Side chains at the interface of a minibinder and a MEKHLA domain

We start with a minibinder of 63 residues, modelled with its three helices and one connecting loop against a bacterial MEKHLA domain-containing protein. All the structures and effects we discuss are computed predictions, and real binding may differ.

The starting binder: RPPNYTDDEIDRLIAEAKERLGLTYYGRENMRAIYESLLERVENPDIRAYLRERLERFARYER

The target: MIDPGFHALLTSCHLRLVGTPLGRPEATGEWLYEDAPFGLLAHDASPDPLFTYANRIAQRCFEYGWEEFVGMPSRLSALPGGRESRQELLDAVARDGYATGYRGLRVAKSGRRFWVEDLTMWNLLGADGALVGQAAAFHRWRDA

Computed backbone of the complex, before any changes:
Amino acid sequence: MIDPGFHALLTSCHLRLVGTPLGRPEATGEWLYEDAPFGLLAHDASPDPLFTYANRIAQRCFEYGWEEFVGMPSRLSALPGGRESRQELLDAVARDGYATGYRGLRVAKSGRRFWVEDLTMWNLLGADGALVGQAAAFHRWRDA
Amino acid sequence: RPPNYTDDEIDRLIAEAKERLGLTYYGRENMRAIYESLLERVENPDIRAYLRERLERFARYER
Repeated sequence: MIDPGFHALLTSCHLRLVGTPLGRPEATGEWLYEDAPFGLLAHDASPDPLFTYANRIAQRCFEYGWEEFVGMPSRLSALPGGRESRQELLDAVARDGYATGYRGLRVAKSGRRFWVEDLTMWNLLGADGALVGQAAAFHRWRDA
Repeated sequence: RPPNYTDDEIDRLIAEAKERLGLTYYGRENMRAIYESLLERVENPDIRAYLRERLERFARYER
């Protein structure tokens, strides 16, 4: 289900662009998916990006399982009133390679509103430097 | 050339289809149904290409 090469992409781009290990030095894909103490998301580089990854915490927070999450347009996880702020984050990351300290209002499957906080987003770059997606790690979350 | 549609247009079409189909959330299975319903109704060729590309992604992930 989860490509081992994808976890390597997440960690190498985080180290390269953000300058720190994702979570901890030498974090494994299994740890990132099952055990990391933060939510972890990614979407593709299409003009209207689709989620391509969500770890266990992200699935719990958003109330979507893997099969529901992957393929869903990522902008639909934000409330309509919050999509402009989210777009500002995406633009900053495209320009700068990463951004940290973001806080945003999100909506779960049930309609429950919650904050993602202490969020870092970074570009996912392929071997030739091409943008293949973006990833986000949120280290805090709480009901709104 | 850039496609002849906006995100707002896509969001509106998705929301209208979700309501028309009686769906309450956006998960992948519901999104598939939404995209299929829109393909039967939308004539804009750029939007149709967008919808087909989205559905092709679902097929790849279900194997």

On the binder's first helix, D11 forms salt bridges with target R75 and R83. In the loop that follows, Y25 rests against target K109, and Y26 makes a backbone hydrogen bond to target Y64. The second helix brings R28 to target E67 and E68, and M31 to target P73 and L76. The third lays Y50, R54, R57, F58 and Y61 along a target surface that includes D44, S46, D48, L50, V70 and G71. Every substitution is in the binder, and each variant is built from, and compared with, the best design so far.

We begin with G27F, at a loop glycine that just grazes target Y64 and E68. The variant comes out behind in the prediction, so we keep the starting design. No reliable bound arrangement emerges. Perhaps the ring lacks room, or the loop needs a backbone shape that glycine adopts more easily.

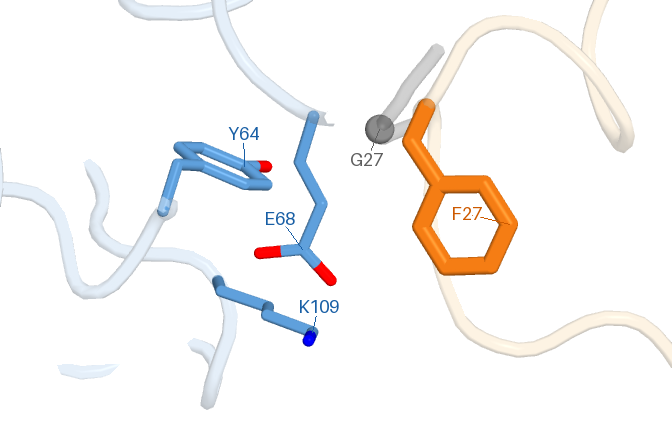
G27F near target Y64, E68 and K109, with the old side chain in gray, the new one in orange and target residues in blue. Throughout, dashed lines are the polar contacts of just the one model drawn; the text goes by what most predictions agree on, which may be fewer bonds.

On the first helix, D7M replaces an aspartate in faint contact with target R75. This is a predicted gain, and we carry M7 forward. The methionine lies against both R75 and D48 of the target. It probably offers more surface for packing, while removing a negative charge near the acidic D48.

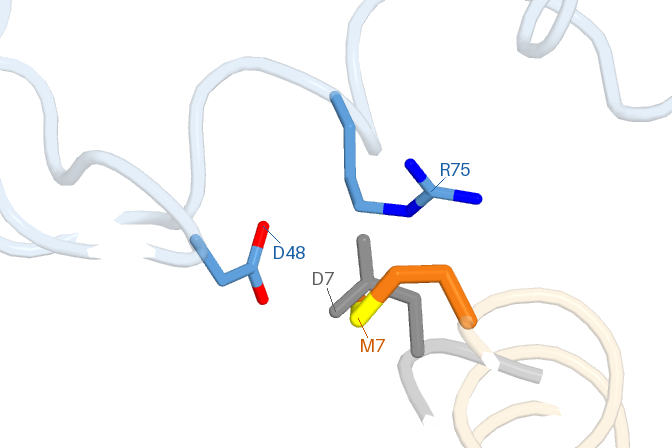
D7M beside target D48 and R75.

Now we combine M7K, G27F and R54L. Binder M7 contacts target D48 and R75, and G27 skims target Y64, E68 and M72. On the third helix, R54 hydrogen bonds to target S46 and the backbone of D48, and leans on D48 and L50. The predicted loss is large, and the binder cannot be placed with confidence. G27F is a suspect, having hurt alone, but the others may contribute.

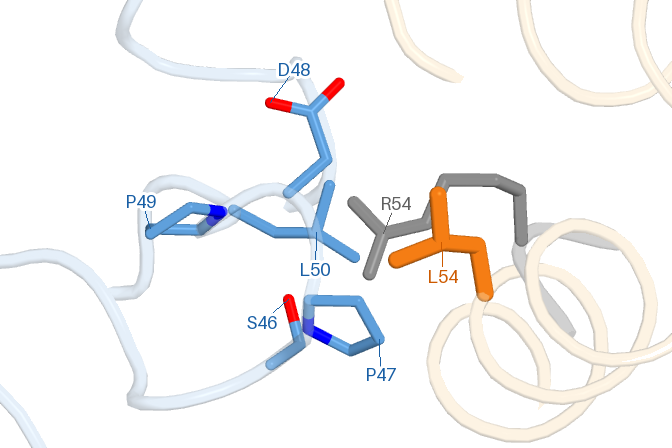
R54L with target S46, P47, D48, P49 and L50.

The next variant carries M7Q, M31F and R54S. It alters the same M7 and R54 contacts, along with the second-helix methionine that sits on target P73 and L76. Predicted binding is much weaker. With no trustworthy structure to inspect and a change on every helix, we cannot assign the loss to any one substitution.

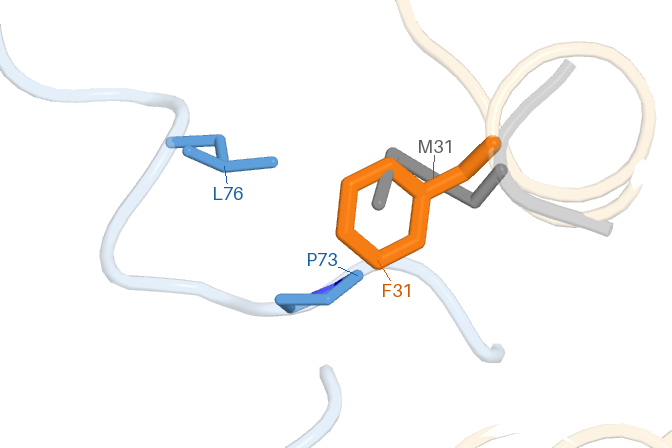
M31F next to target P73 and L76.

G27Y and R28Y put adjacent tyrosines where the loop meets the second helix. The glycine makes only light contact, but R28 hydrogen bonds to the target backbone at E67, E68 and V70 and touches G71. This pair falls far behind in the prediction, leaving the binding geometry uncertain. Tyrosine probably cannot reproduce arginine's bonding, and losing the glycine may add to the cost.

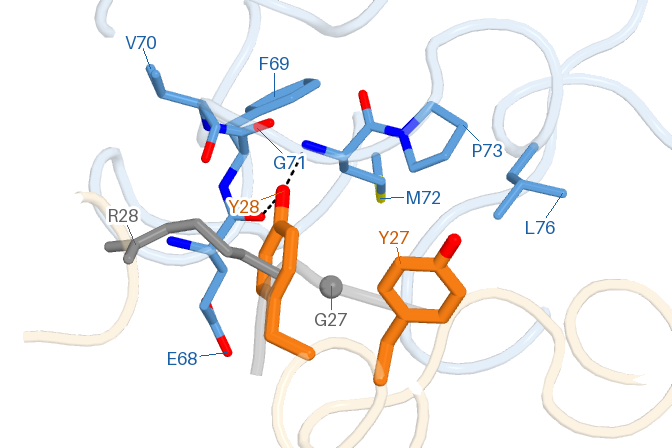
G27Y and R28Y with target residues E68 through P73, and L76.

What about G27L with M31N? These replace the glycine near target Y64, E68 and M72 and the methionine on target P73 and L76. We get a large predicted loss and no dependable complex. Leucine may crowd the loop, and the short, polar asparagine seems a poor partner for a nonpolar patch, though we cannot separate the effects.

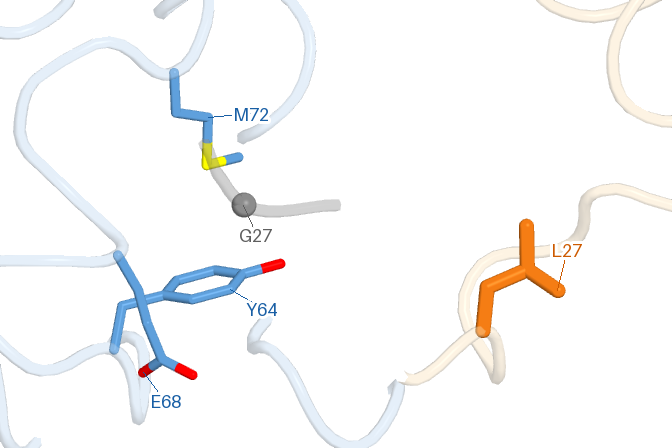
G27L, overlaid on the earlier design's pose, near target Y64, E68 and M72.

Y26E changes the loop tyrosine that touches target L76 and makes a backbone hydrogen bond to target Y64. Predicted binding is essentially unchanged, so the design with D7M alone remains the best so far. Glutamate keeps the hydrogen bond and contacts target M72 and L76. The ring appears dispensable, plausibly because a backbone bond does not require it.

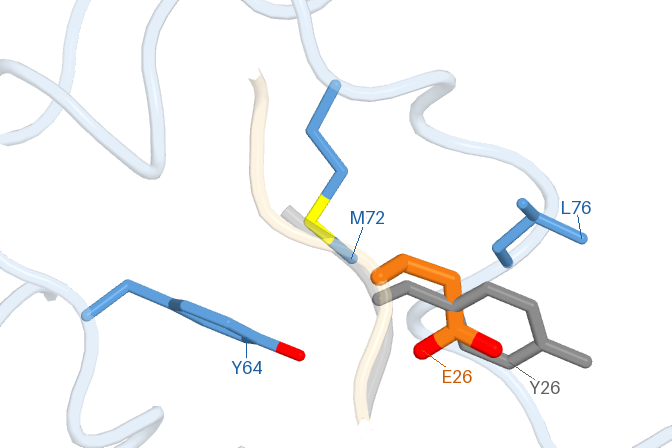
Y26E among target Y64, M72 and L76.

Consider Y26R, R28L and Y50I together. Binder Y26 sits at target Y64 and L76, R28 bonds to the target backbone around E68, and Y50, on the third helix, hydrogen bonds to target D48. The prediction puts this variant far behind, without a convincing placement. A likely reason is that leucine and isoleucine cannot make side-chain hydrogen bonds, although the new arginine could also matter.

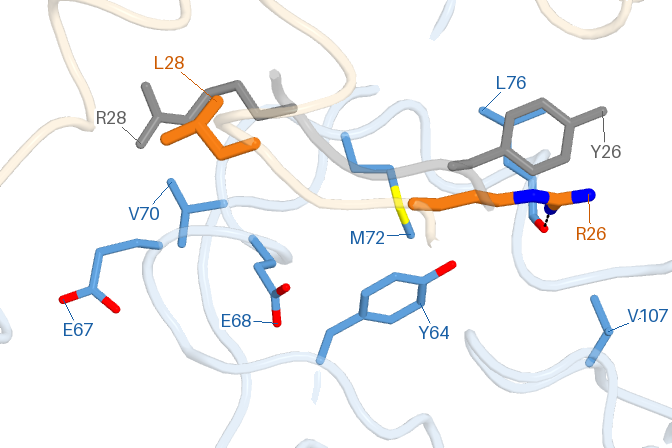
Y26R and R28L with target Y64, E67, E68, V70, M72, L76 and V107.

Next come E29R and R54M. E29, on the second helix, has no lasting contact with the target, whereas R54 bonds to target S46 and the D48 backbone. The result is a large predicted gain, and both substitutions stay.

R29 also finds no steady partner, and M54 only brushes target D48, L50 and P73. But binder R57 now makes the hydrogen bonds that R54 gave up, while R28 settles against target E68 and F58 leaves target G71. Methionine may free the site for the neighboring arginine, and E29R may suit the acidic target surface near the second helix. Neither can take the credit alone.

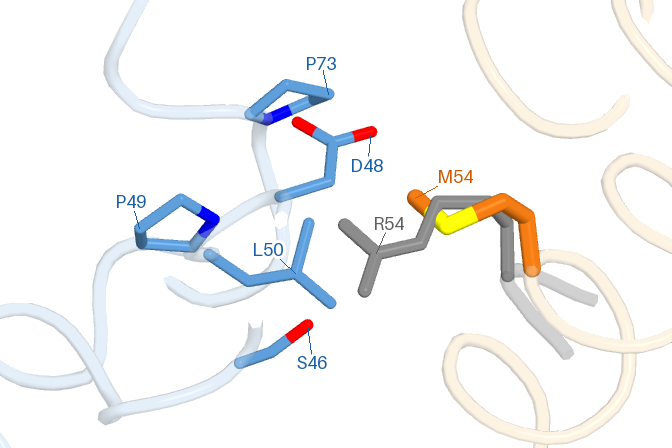
R54M with target S46, D48, P49, L50 and P73.

D11E adds one carbon to the first-helix side chain that forms salt bridges with target R75 and R83. Binding is predicted to be much weaker, and we keep aspartate. Yet glutamate retains those bridges, and binder R28 even gains one with target E67. The contacts do not explain the loss, though the shorter side chain may fit the spacing better.

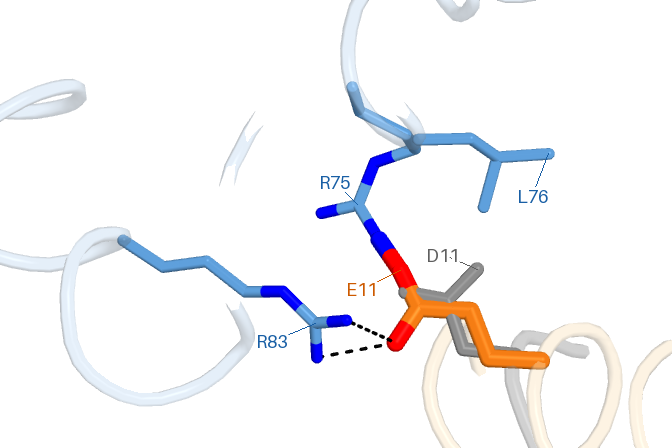
D11E facing target R75, L76 and R83.

On the third helix, F58M replaces a ring that now rests on target L50. This variant comes out ahead in the prediction and becomes the best design so far. M58 makes only glancing contact with target L50 and G71, while binder M54 sits more firmly against target D48. A flexible side chain may let this helix settle more comfortably.

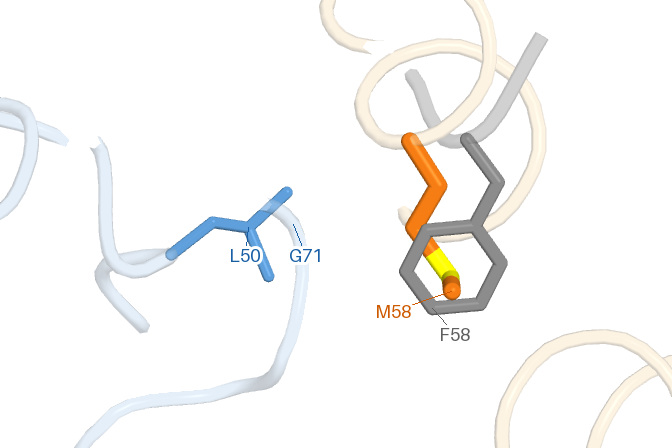
F58M near target L50 and G71.

Back in the loop, Y25S removes the ring lying against target K109. The prediction shows neither a clear gain nor a clear loss, and the substitution is not kept. Serine still reaches K109 and also contacts target Y64, suggesting that a large side chain is unnecessary here.

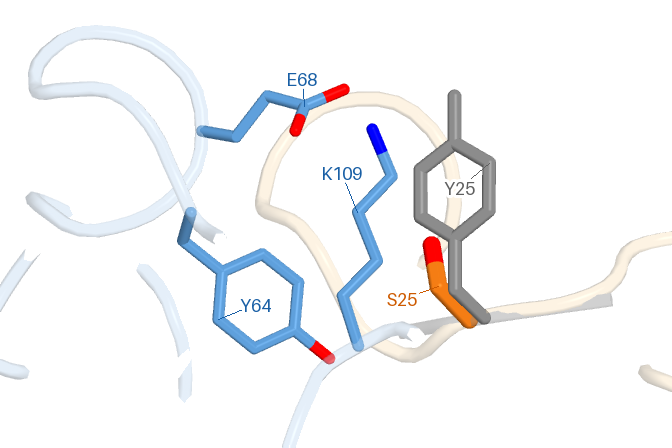
Y25S with target Y64, E68 and K109.

M58W puts tryptophan in place of the methionine that skims target L50 and G71. Predicted binding weakens, so M58 stays. The tryptophan holds no consistent contact, and binder M54 loses its packing against target D48. Taken with F58M, this suggests that a rigid aromatic ring fits here less well than a flexible chain.

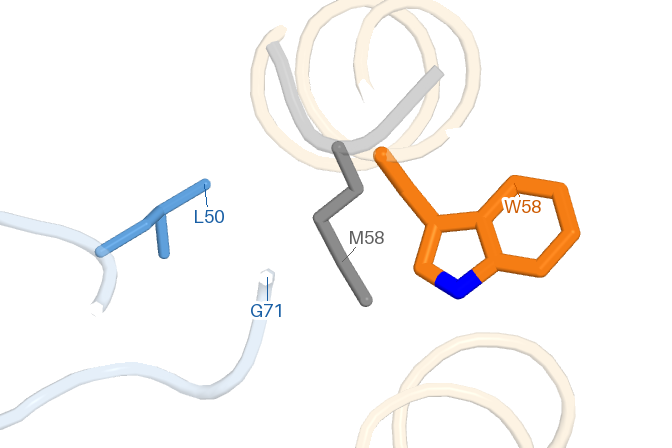
M58W beside target L50 and G71.

Now take Y25G, M31I and M58R. Beforehand, Y25 contacts target K109, M31 covers target P73 and L76, and M58 lightly meets target L50 and G71. Together they give a predicted gain, and all three carry forward.

G25 grazes target Y64 and K109, I31 keeps only P73, and R58 has the same faint contacts as methionine. Elsewhere, binder T24 picks up target K109 and D11 gains packing against target R75, while R28 loses target G71. The benefit may come from a small resettling of the interface, but we cannot trace it to one substitution.

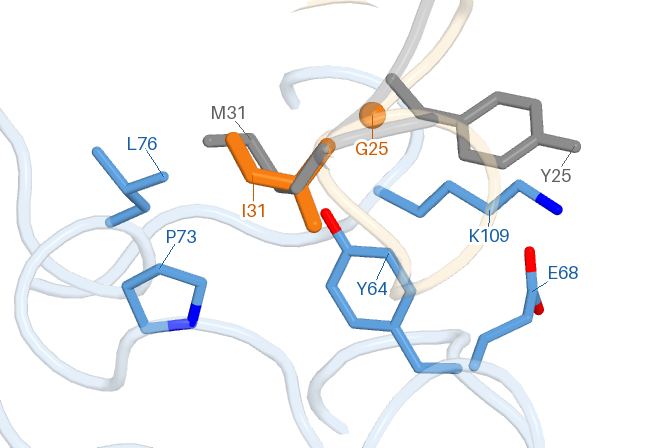
M31I and Y25G with target Y64, E68, P73, L76 and K109.

In this altered loop, G27I replaces the glycine that still lies lightly against target Y64, E68 and M72. A large predicted loss follows, and glycine stays. Isoleucine does pack against target Y64, E68 and K109, and binder I31 and M54 gain contacts with target M72 and P73, respectively. However, R28 loses its backbone hydrogen bond and packing with target E68, and T24 leaves K109. The added bulk seems to gain contact by displacing more useful interactions.

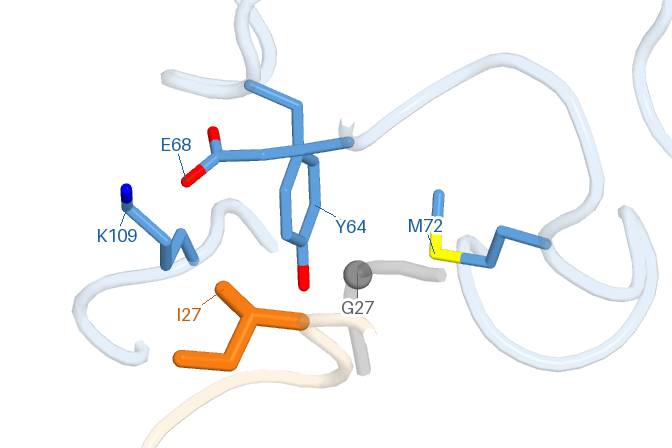
G27I among target Y64, E68, M72 and K109.

D11Y, M54W and R57T change the first and third helices together. D11 pairs with target R75 and R83, M54 rests on target D48, and R57 bonds to target S46 and the D48 backbone. The variant comes out far behind in the prediction and is set aside.

Y11 hydrogen bonds to target D48 and touches R75 and L76. W54 meets target L50 and bonds to the G71 backbone, and binder M7 regains target D48. But the salt bridges at position 11 are gone and T57 has no stable partner, losses that probably outweigh the new contacts.

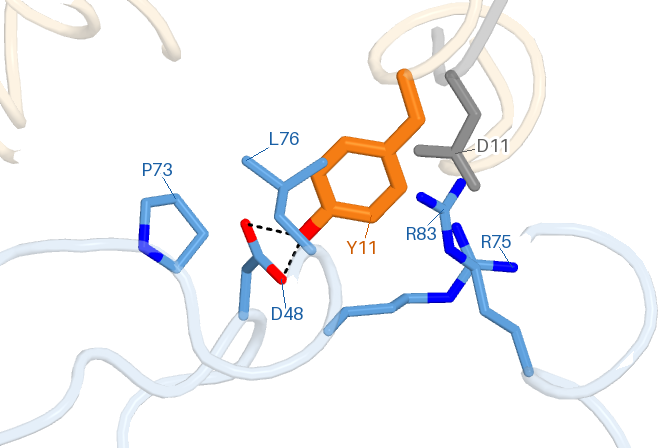
D11Y with target D48, P73, R75, L76 and R83.

Y61L replaces a third-helix tyrosine that hydrogen bonds to target D44 and lies across L50, T52, V70 and G71. Predicted binding is weaker, so we retain tyrosine. Leucine contacts only target L50, presumably because it lacks both the reach of the ring and its hydroxyl group.

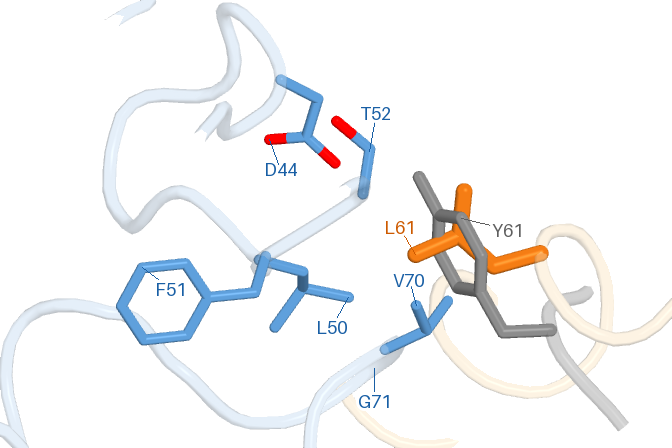
Y61L with target D44, L50, F51, T52, V70 and G71.

The best design overall differs from the start by D7M, Y25G, E29R, M31I, R54M and F58R. It comes out far ahead of the start in the prediction, and its interface is modelled with confidence.

Its sequence: RPPNYTMDEIDRLIAEAKERLGLTGYGRRNIRAIYESLLERVENPDIRAYLREMLERRARYER

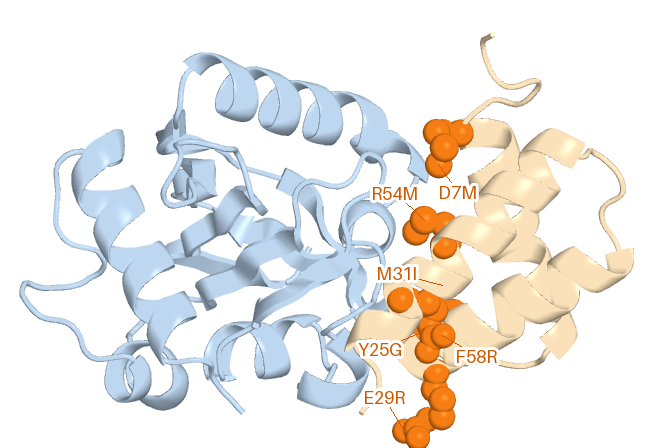
The whole final complex, with the target in pale blue, the binder in pale orange and side chains that differ from the start as orange spheres.

So what does this target want from a binder? On the first helix, the predictions favor aspartate at 11, paired with target R75 and R83, and methionine over aspartate at 7. In the loop they favor glycine at 27, while positions 25 and 26 can do without their rings. On the second helix, the favored designs have arginine at 28 bonding to the target backbone and a nonpolar side chain at 31 on target P73, though neither position is varied alone.

Along the third helix, the predictions favor tyrosine at 61, reaching target D44, and a flexible side chain at 58. With support only from combined substitutions, they also favor Y50 and R57 as hydrogen-bond partners for the target loop at S46 and D48, and methionine at 54 together with arginine at 29. What they argue against is adding bulk at 27, lengthening the acid at 11, placing a large ring at 58, or trading away the polar anchors for extra packing.